Engineer: What surface does this nanobody cover on its target, a bacterial PqqD family protein?

Analyst: It lies across strands, adjoining loops and helices, where hydrophobic side chains mix with charged ones. All structures and outcomes here are computed, by comparing predicted interfaces, and none is measured.

Engineer: The target sequence is: MTGTLSLRSTVVAGEGQVSSDIGGEVAILDLKAGTYYGLEGIGARVWELIQQPRRVCEIRDALLEEYEVEPGRCERDLLALFRRMSDEGLVEIRN

The starting nanobody, numbered sequentially rather than by an antibody scheme, is: QVQLVESGGGSVQAGGSLRLSCAASGNTLDIYMFGWFRQAPGKEREGVAALNTDNGRTYYADSVKGRFTVSLDNAKNTVYLQMNSLKPEDTALYYCAAPTGIPLGRWDSEKGYDYWGQGTQVTVSA

Predicted complex (target, then binder):
Amino acid sequence: MTGTLSLRSTVVAGEGQVSSDIGGEVAILDLKAGTYYGLEGIGARVWELIQQPRRVCEIRDALLEEYEVEPGRCERDLLALFRRMSDEGLVEIRN
Amino acid sequence: QVQLVESGGGSVQAGGSLRLSCAASGNTLDIYMFGWFRQAPGKEREGVAALNTDNGRTYYADSVKGRFTVSLDNAKNTVYLQMNSLKPEDTALYYCAAPTGIPLGRWDSEKGYDYWGQGTQVTVSA
Repeated sequence: MTGTLSLRSTVVAGEGQVSSDIGGEVAILDLKAGTYYGLEGIGARVWELIQQPRRVCEIRDALLEEYEVEPGRCERDLLALFRRMSDEGLVEIRN
Repeated sequence: QVQLVESGGGSVQAGGSLRLSCAASGNTLDIYMFGWFRQAPGKEREGVAALNTDNGRTYYADSVKGRFTVSLDNAKNTVYLQMNSLKPEDTALYYCAAPTGIPLGRWDSEKGYDYWGQGTQVTVSA
């Protein structure tokens, strides 16, 4: 079910995939589709944060503390990433 | 929008060196990754090297490890590919690429990149 994704939404890694973190690089295998995904840097950190349910705004705030990124760009890119992940079935979005 | 323009290609003899440049313009402070790809005649385009701008991590295809080095000059918004010990099999059209946001995919997968340059030809003669 696709709802409006916003800073108030809660995101958590979905079921049906396995993932591993090797040296700050995350590999995700979608068991149903057999599709591989990779995340690095900020993306890998985001994946780590959503192993438990978290609000998008909380994830944004953590990234802004840990990385030198412009806040508006961080928000836009984070929302876009979660939209892609949701479209691929990798995450659950709760409004 | 990001525009990418490659330069530095040319003809060299085997064992020679070339340095490719990829100048990025537009909204470039937001680029999370740069990738170098190449396409030899009659072959599919393949990933050669990449650099993650968040942590400086670099990636290389096995065929170029130890010979090629990717680097970034943030002040000039330019990524480089230093190619040493060139072989005839390195002959290809070389492309620079970048994603629109946080990448989701392998560093060597074309699907993860949205902006592409026009390419610069590298020809290595025996």

What does D54E do in CDR2?

Analyst: Predicted affinity is essentially unchanged. Glutamate keeps aspartate's hydrogen bond to the backbone of target Ile42, though it loses contact with Gly41. Either length can apparently reach that backbone. The start remains the running best.

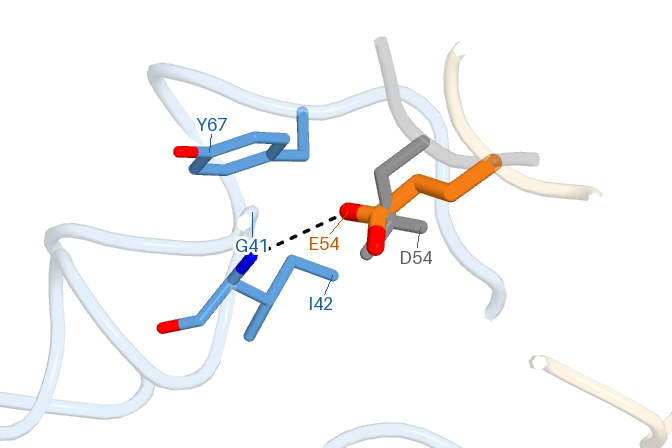
D54E near target Gly41 and Ile42, with the old side chain gray, the new one orange and target residues blue. Dashes in these pictures mark polar contacts in a single prediction; the discussion ignores those that don't recur across predictions.

Engineer: What about Y59H in CDR2 with T100Y in CDR3?

Analyst: The modelled interaction gets much stronger. Where tyrosine only rested against target Glu25 and Glu40, His59 hydrogen-bonds to both, as its ring NH groups suit carboxylates. Tyr100 trades threonine's backbone hydrogen bond with target Arg73 for packing on Ala80. Neither mutation can be credited alone, and both enter the running best.

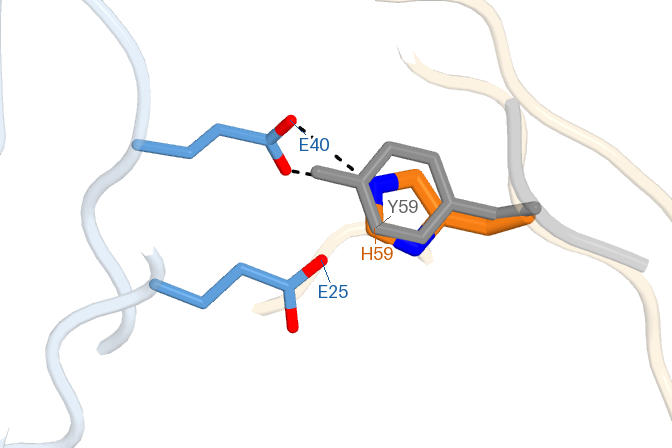
Y59H beside target Glu25 and Glu40.

Engineer: How does L104I in CDR3 compare with that?

Analyst: Its predicted effect is negative. Leu104 sits among target Tyr37, Leu39, Arg84, Met85 and Leu90, and isoleucine loses Arg84 and Leu90. Branching nearer the backbone probably fits this largely hydrophobic pocket less well. Leucine stays.

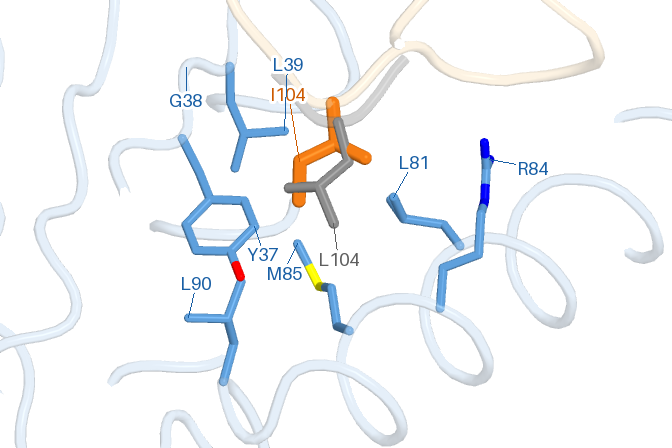
L104I among target Tyr37, Leu39, Arg84, Met85 and Leu90.

Engineer: And M33Y in CDR1 with G105F in CDR3?

Analyst: The pair is computed to be unfavorable and is dropped. Tyr33 adds a hydrogen bond to target Glu40, which methionine only touched. Phe105 keeps glycine's backbone bond with target Gly38 and adds packing on Tyr37. However, binder Tyr32 and Asp54 lose packing and a hydrogen bond, respectively, at target Ile42. The added bulk may shift the loops, but either mutation could be responsible.

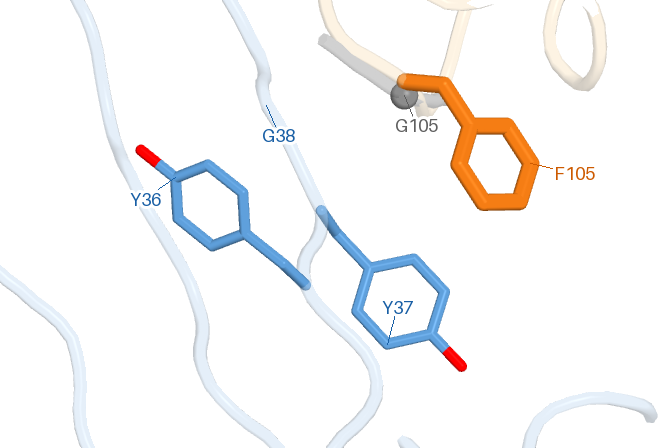
G105F beside target Tyr36, Tyr37 and Gly38.

Engineer: What happens with R106Y in CDR3?

Analyst: Predicted affinity holds about level. Arginine lies against target Tyr36, and tyrosine extends that contact to Tyr37 and Gly38. The wider coverage brings no clear gain, so the running best stands.

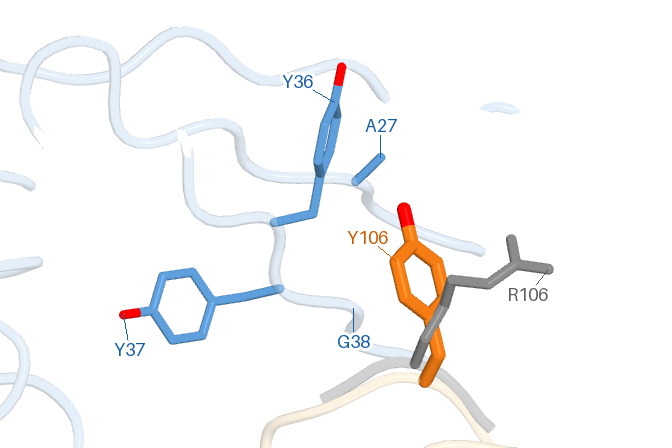
R106Y near target Tyr36, Tyr37 and Gly38.

Engineer: How does Y32N fare in CDR1?

Analyst: It is predicted to be tolerated, without displacing the running best. Tyrosine packs against target Ile42 and hydrogen-bonds to Asp77, while the smaller asparagine just grazes Asp77. A new salt bridge from binder Lys111 to target Glu88 may compensate, or the ring may simply be dispensable.

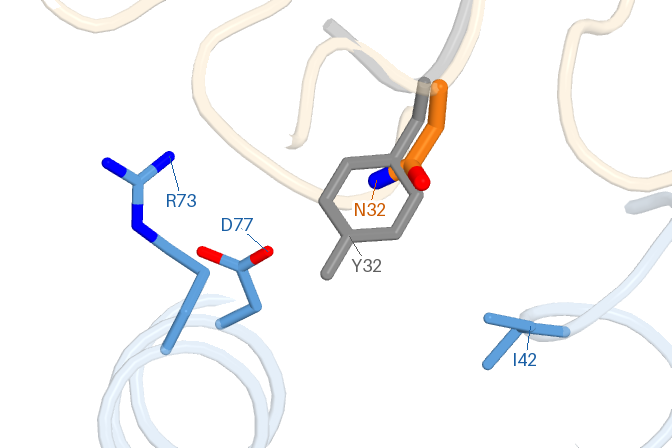
Y32N near target Ile42, Arg73 and Asp77.

Engineer: Suppose the candidate has D30E in CDR1 and Y100W in CDR3?

Analyst: The predicted effect is neutral, and neither is kept. Glu30 retains aspartate's packing and backbone hydrogen bond with target Arg73, a bond that needs no particular side chain. Trp100 covers target Ala80 as tyrosine does and also reaches Arg76, to no evident benefit.

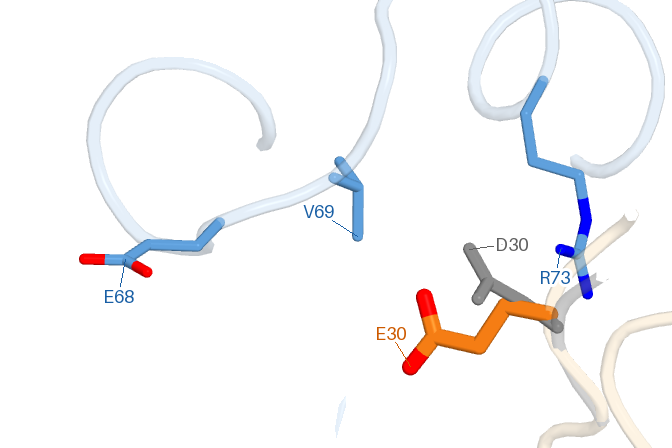
D30E near target Val69 and Arg73.

Engineer: What of T28W in CDR1 alongside L104I?

Analyst: Predicted affinity is lower, so both are left behind. Thr28 only brushes target Arg73, and tryptophan finds no stable partner. Ile104 again loses target Arg84 and Leu90. Since L104I is unfavorable alone, it could account for the decline.

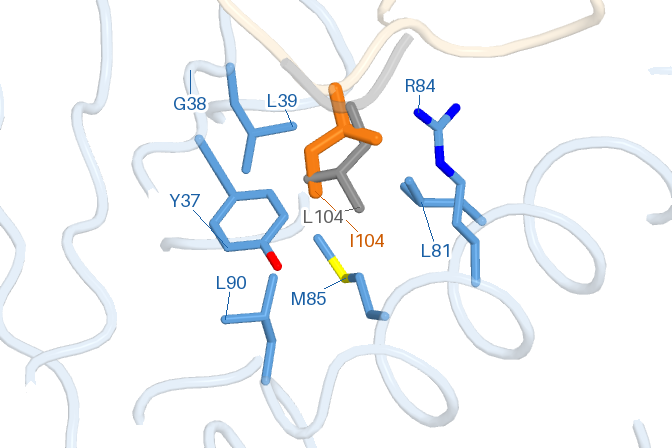
L104I, from the candidate with T28W, near target Leu39, Arg84 and Leu90.

Engineer: What does L104F do at that position?

Analyst: The modelled interaction gets weaker. Phenylalanine keeps all of leucine's neighbors and also touches target Leu81 and Glu88, so the contacts alone don't explain the loss. The pocket may favor leucine's shape over a rigid ring, and the running best keeps it.

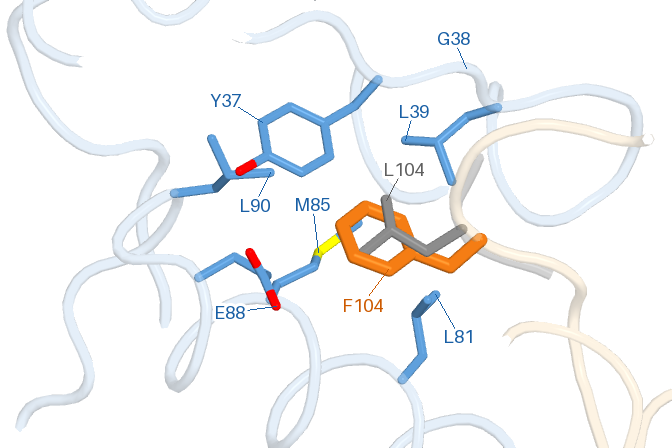
L104F among target Tyr37, Leu39, Leu81, Met85, Glu88 and Leu90.

Engineer: And Y32K in CDR1 together with I102E in CDR3?

Analyst: This candidate is predicted to be severely damaging and is discarded. No reliable bound arrangement emerges, so new contacts can't be described. In the running best, Tyr32 and Ile102 both pack against target Ile42 and Asp77, and Ile102 also meets Leu81. A carboxylate between hydrophobic groups and beside Asp77 is a plausible cause, though the lysine may contribute.

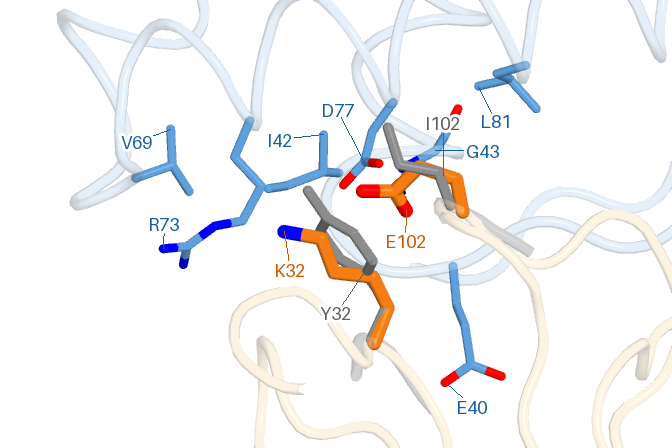
I102E and Y32K near target Ile42, Asp77 and Leu81.

Engineer: How about D54S in CDR2 with L104V in CDR3?

Analyst: Their combined predicted effect is negative, and neither carries forward. Ser54 preserves the hydrogen bond to the backbone of target Ile42 but loses Gly41. Val104 reaches only Tyr37 and Leu39 of the target pocket, leaving Arg84, Met85 and Leu90 behind.

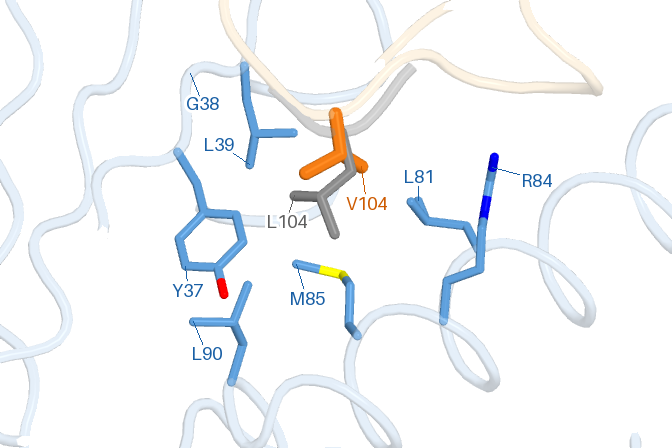
L104V, from the candidate with D54S, near target Tyr37, Leu39 and Met85.

Engineer: And L104V by itself?

Analyst: It too is computed to be unfavorable, with the same pocket contacts missing. Valine seems too short to fill the space, and the previous loss needs no help from D54S. Leucine remains.

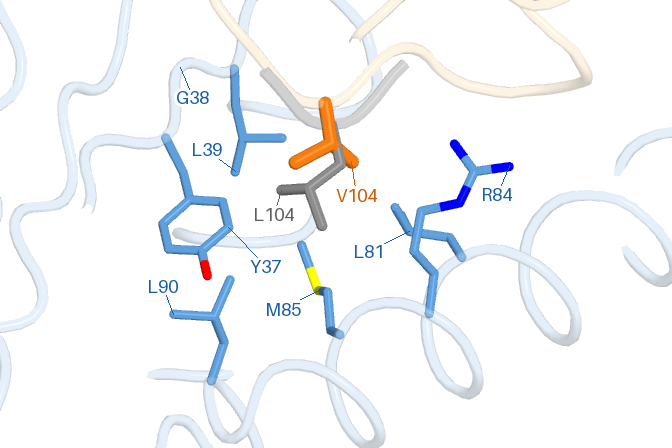
L104V near target Tyr37, Leu39, Arg84, Met85 and Leu90.

Engineer: What does L29Y do in CDR1?

Analyst: The modelled interaction is about as strong as before. Leucine hardly meets target Arg73, whereas tyrosine lies against it. Aromatic rings often pair well with arginine, but this contact apparently adds little and is not adopted.

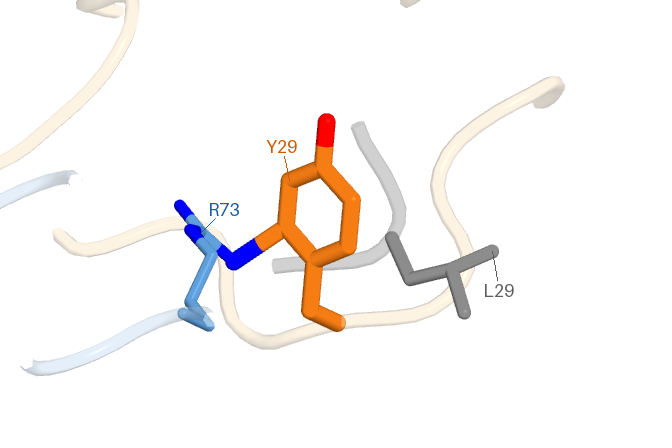
L29Y beside target Arg73.

Engineer: What about Y100W alone?

Analyst: It is predicted to be tolerated, with no advantage. Either ring covers target Ala80, so tyrosine seems large enough and stays. Binder His59 loses its hydrogen bond to target Glu25 here, as in several neutral and unfavorable candidates, which suggests that bond is not decisive.

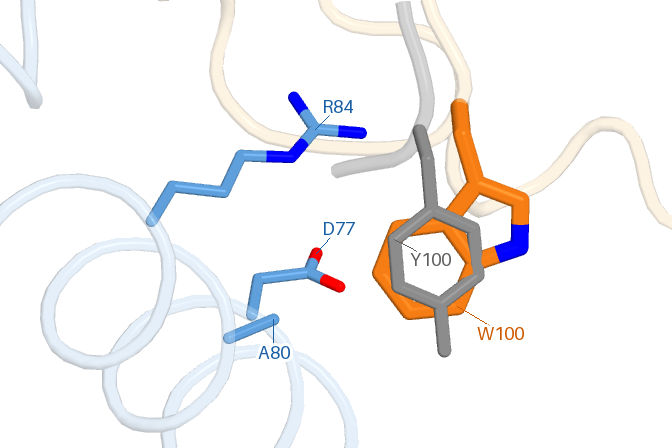
Y100W near target Asp77, Ala80 and Arg84.

Engineer: How does P103M in CDR3 fare?

Analyst: Predicted affinity is higher, and Met103 joins the running best. Like proline, it only skims target Gly38 and Leu39, so its own contacts don't explain the gain. The backbones of binder Tyr100 and Ile102 now hydrogen-bond to target Arg84. Removing proline's constraint may let the loop settle better.

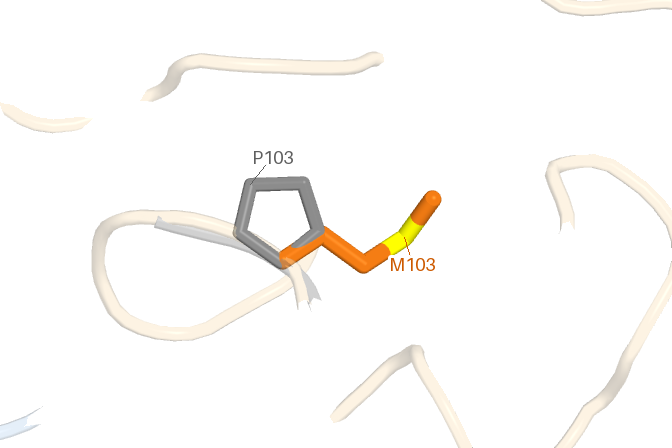
P103M, with no target residue close enough to be drawn.

Engineer: On that background, what does Y32R do?

Analyst: The predicted effect is negligible, so tyrosine stays. Arginine still packs against target Ile42 and replaces the hydrogen bond to Asp77 with a salt bridge. It also approaches the positively charged target Arg73, and repulsion may cancel the benefit.

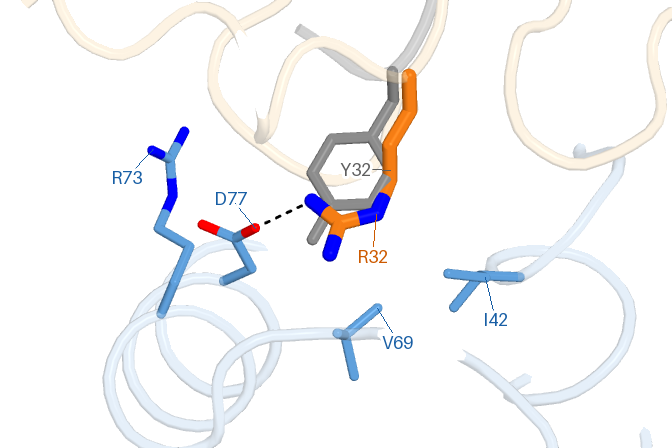
Y32R near target Ile42, Arg73 and Asp77.

Engineer: And L104I, now next to Met103?

Analyst: The modelled interaction is again weaker. Isoleucine picks up target Leu81 but still loses Arg84 and Leu90. The preference for leucine survives the change next door, and the running best is unaltered.

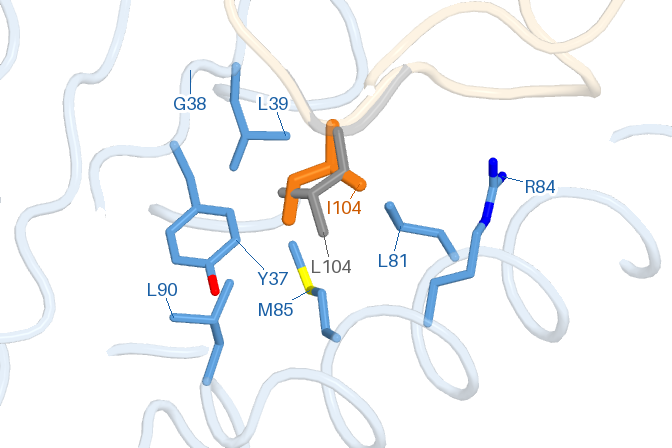
L104I among target Leu39, Leu81, Arg84, Met85 and Leu90.

Engineer: What does R106F do in CDR3?

Analyst: It is predicted to be advantageous and enters the running best, although binder Ile102 loses its backbone bond to target Arg84. Phenylalanine extends arginine's contact with target Tyr36 to Ala27, Tyr37 and Gly38. Tyrosine was neutral here and missed Ala27, so a fully nonpolar ring may suit the patch better. That comparison is uncertain, because the tyrosine candidate lacked Met103.

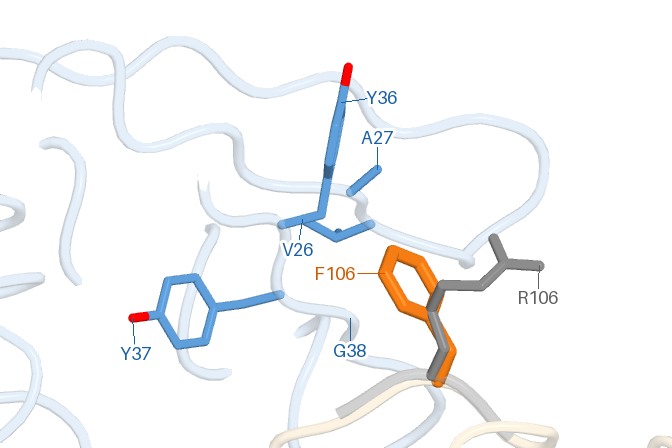
R106F near target Ala27, Tyr36, Tyr37 and Gly38.

Engineer: Which design comes out best overall?

Analyst: The one with Y59H, T100Y, P103M and R106F. Its predicted affinity is far higher than the start's, and its interface is modelled with confidence.

Its sequence is: QVQLVESGGGSVQAGGSLRLSCAASGNTLDIYMFGWFRQAPGKEREGVAALNTDNGRTHYADSVKGRFTVSLDNAKNTVYLQMNSLKPEDTALYYCAAPYGIMLGFWDSEKGYDYWGQGTQVTVSA

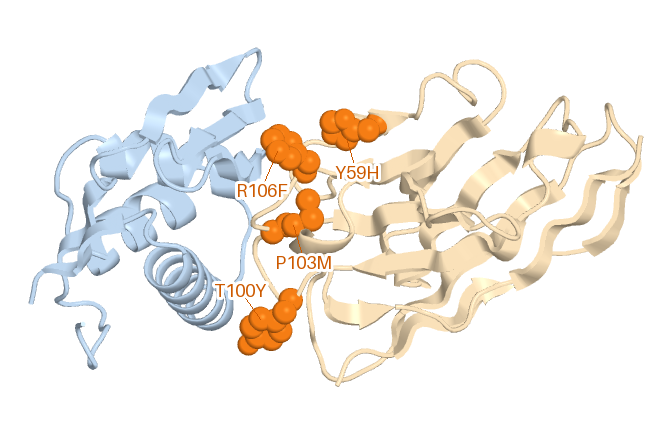
The final complex, with the target pale blue, the binder pale orange and side chains that differ from the start as orange spheres.

Engineer: So what does this target want from a binder?

Analyst: The predictions favor a hydrophobic CDR3. Leu104 fits the target pocket of Tyr37, Leu39, Arg84, Met85 and Leu90, and Ile102 covers target Ile42 and Leu81. Binder Gly105 pairs its backbone with target Gly38, Phe106 lies over target Ala27 and Tyr36, and methionine is preferred to proline at binder position 103.

They also favor, as a pair, binder His59 donating a hydrogen bond to target Glu40 and an aromatic residue at 100 over target Ala80. Binder positions 29, 30, 32 and 54 accept some variation without gain.

They argue against isoleucine, valine or phenylalanine at 104, against M33Y with G105F, and most strongly against Y32K with I102E.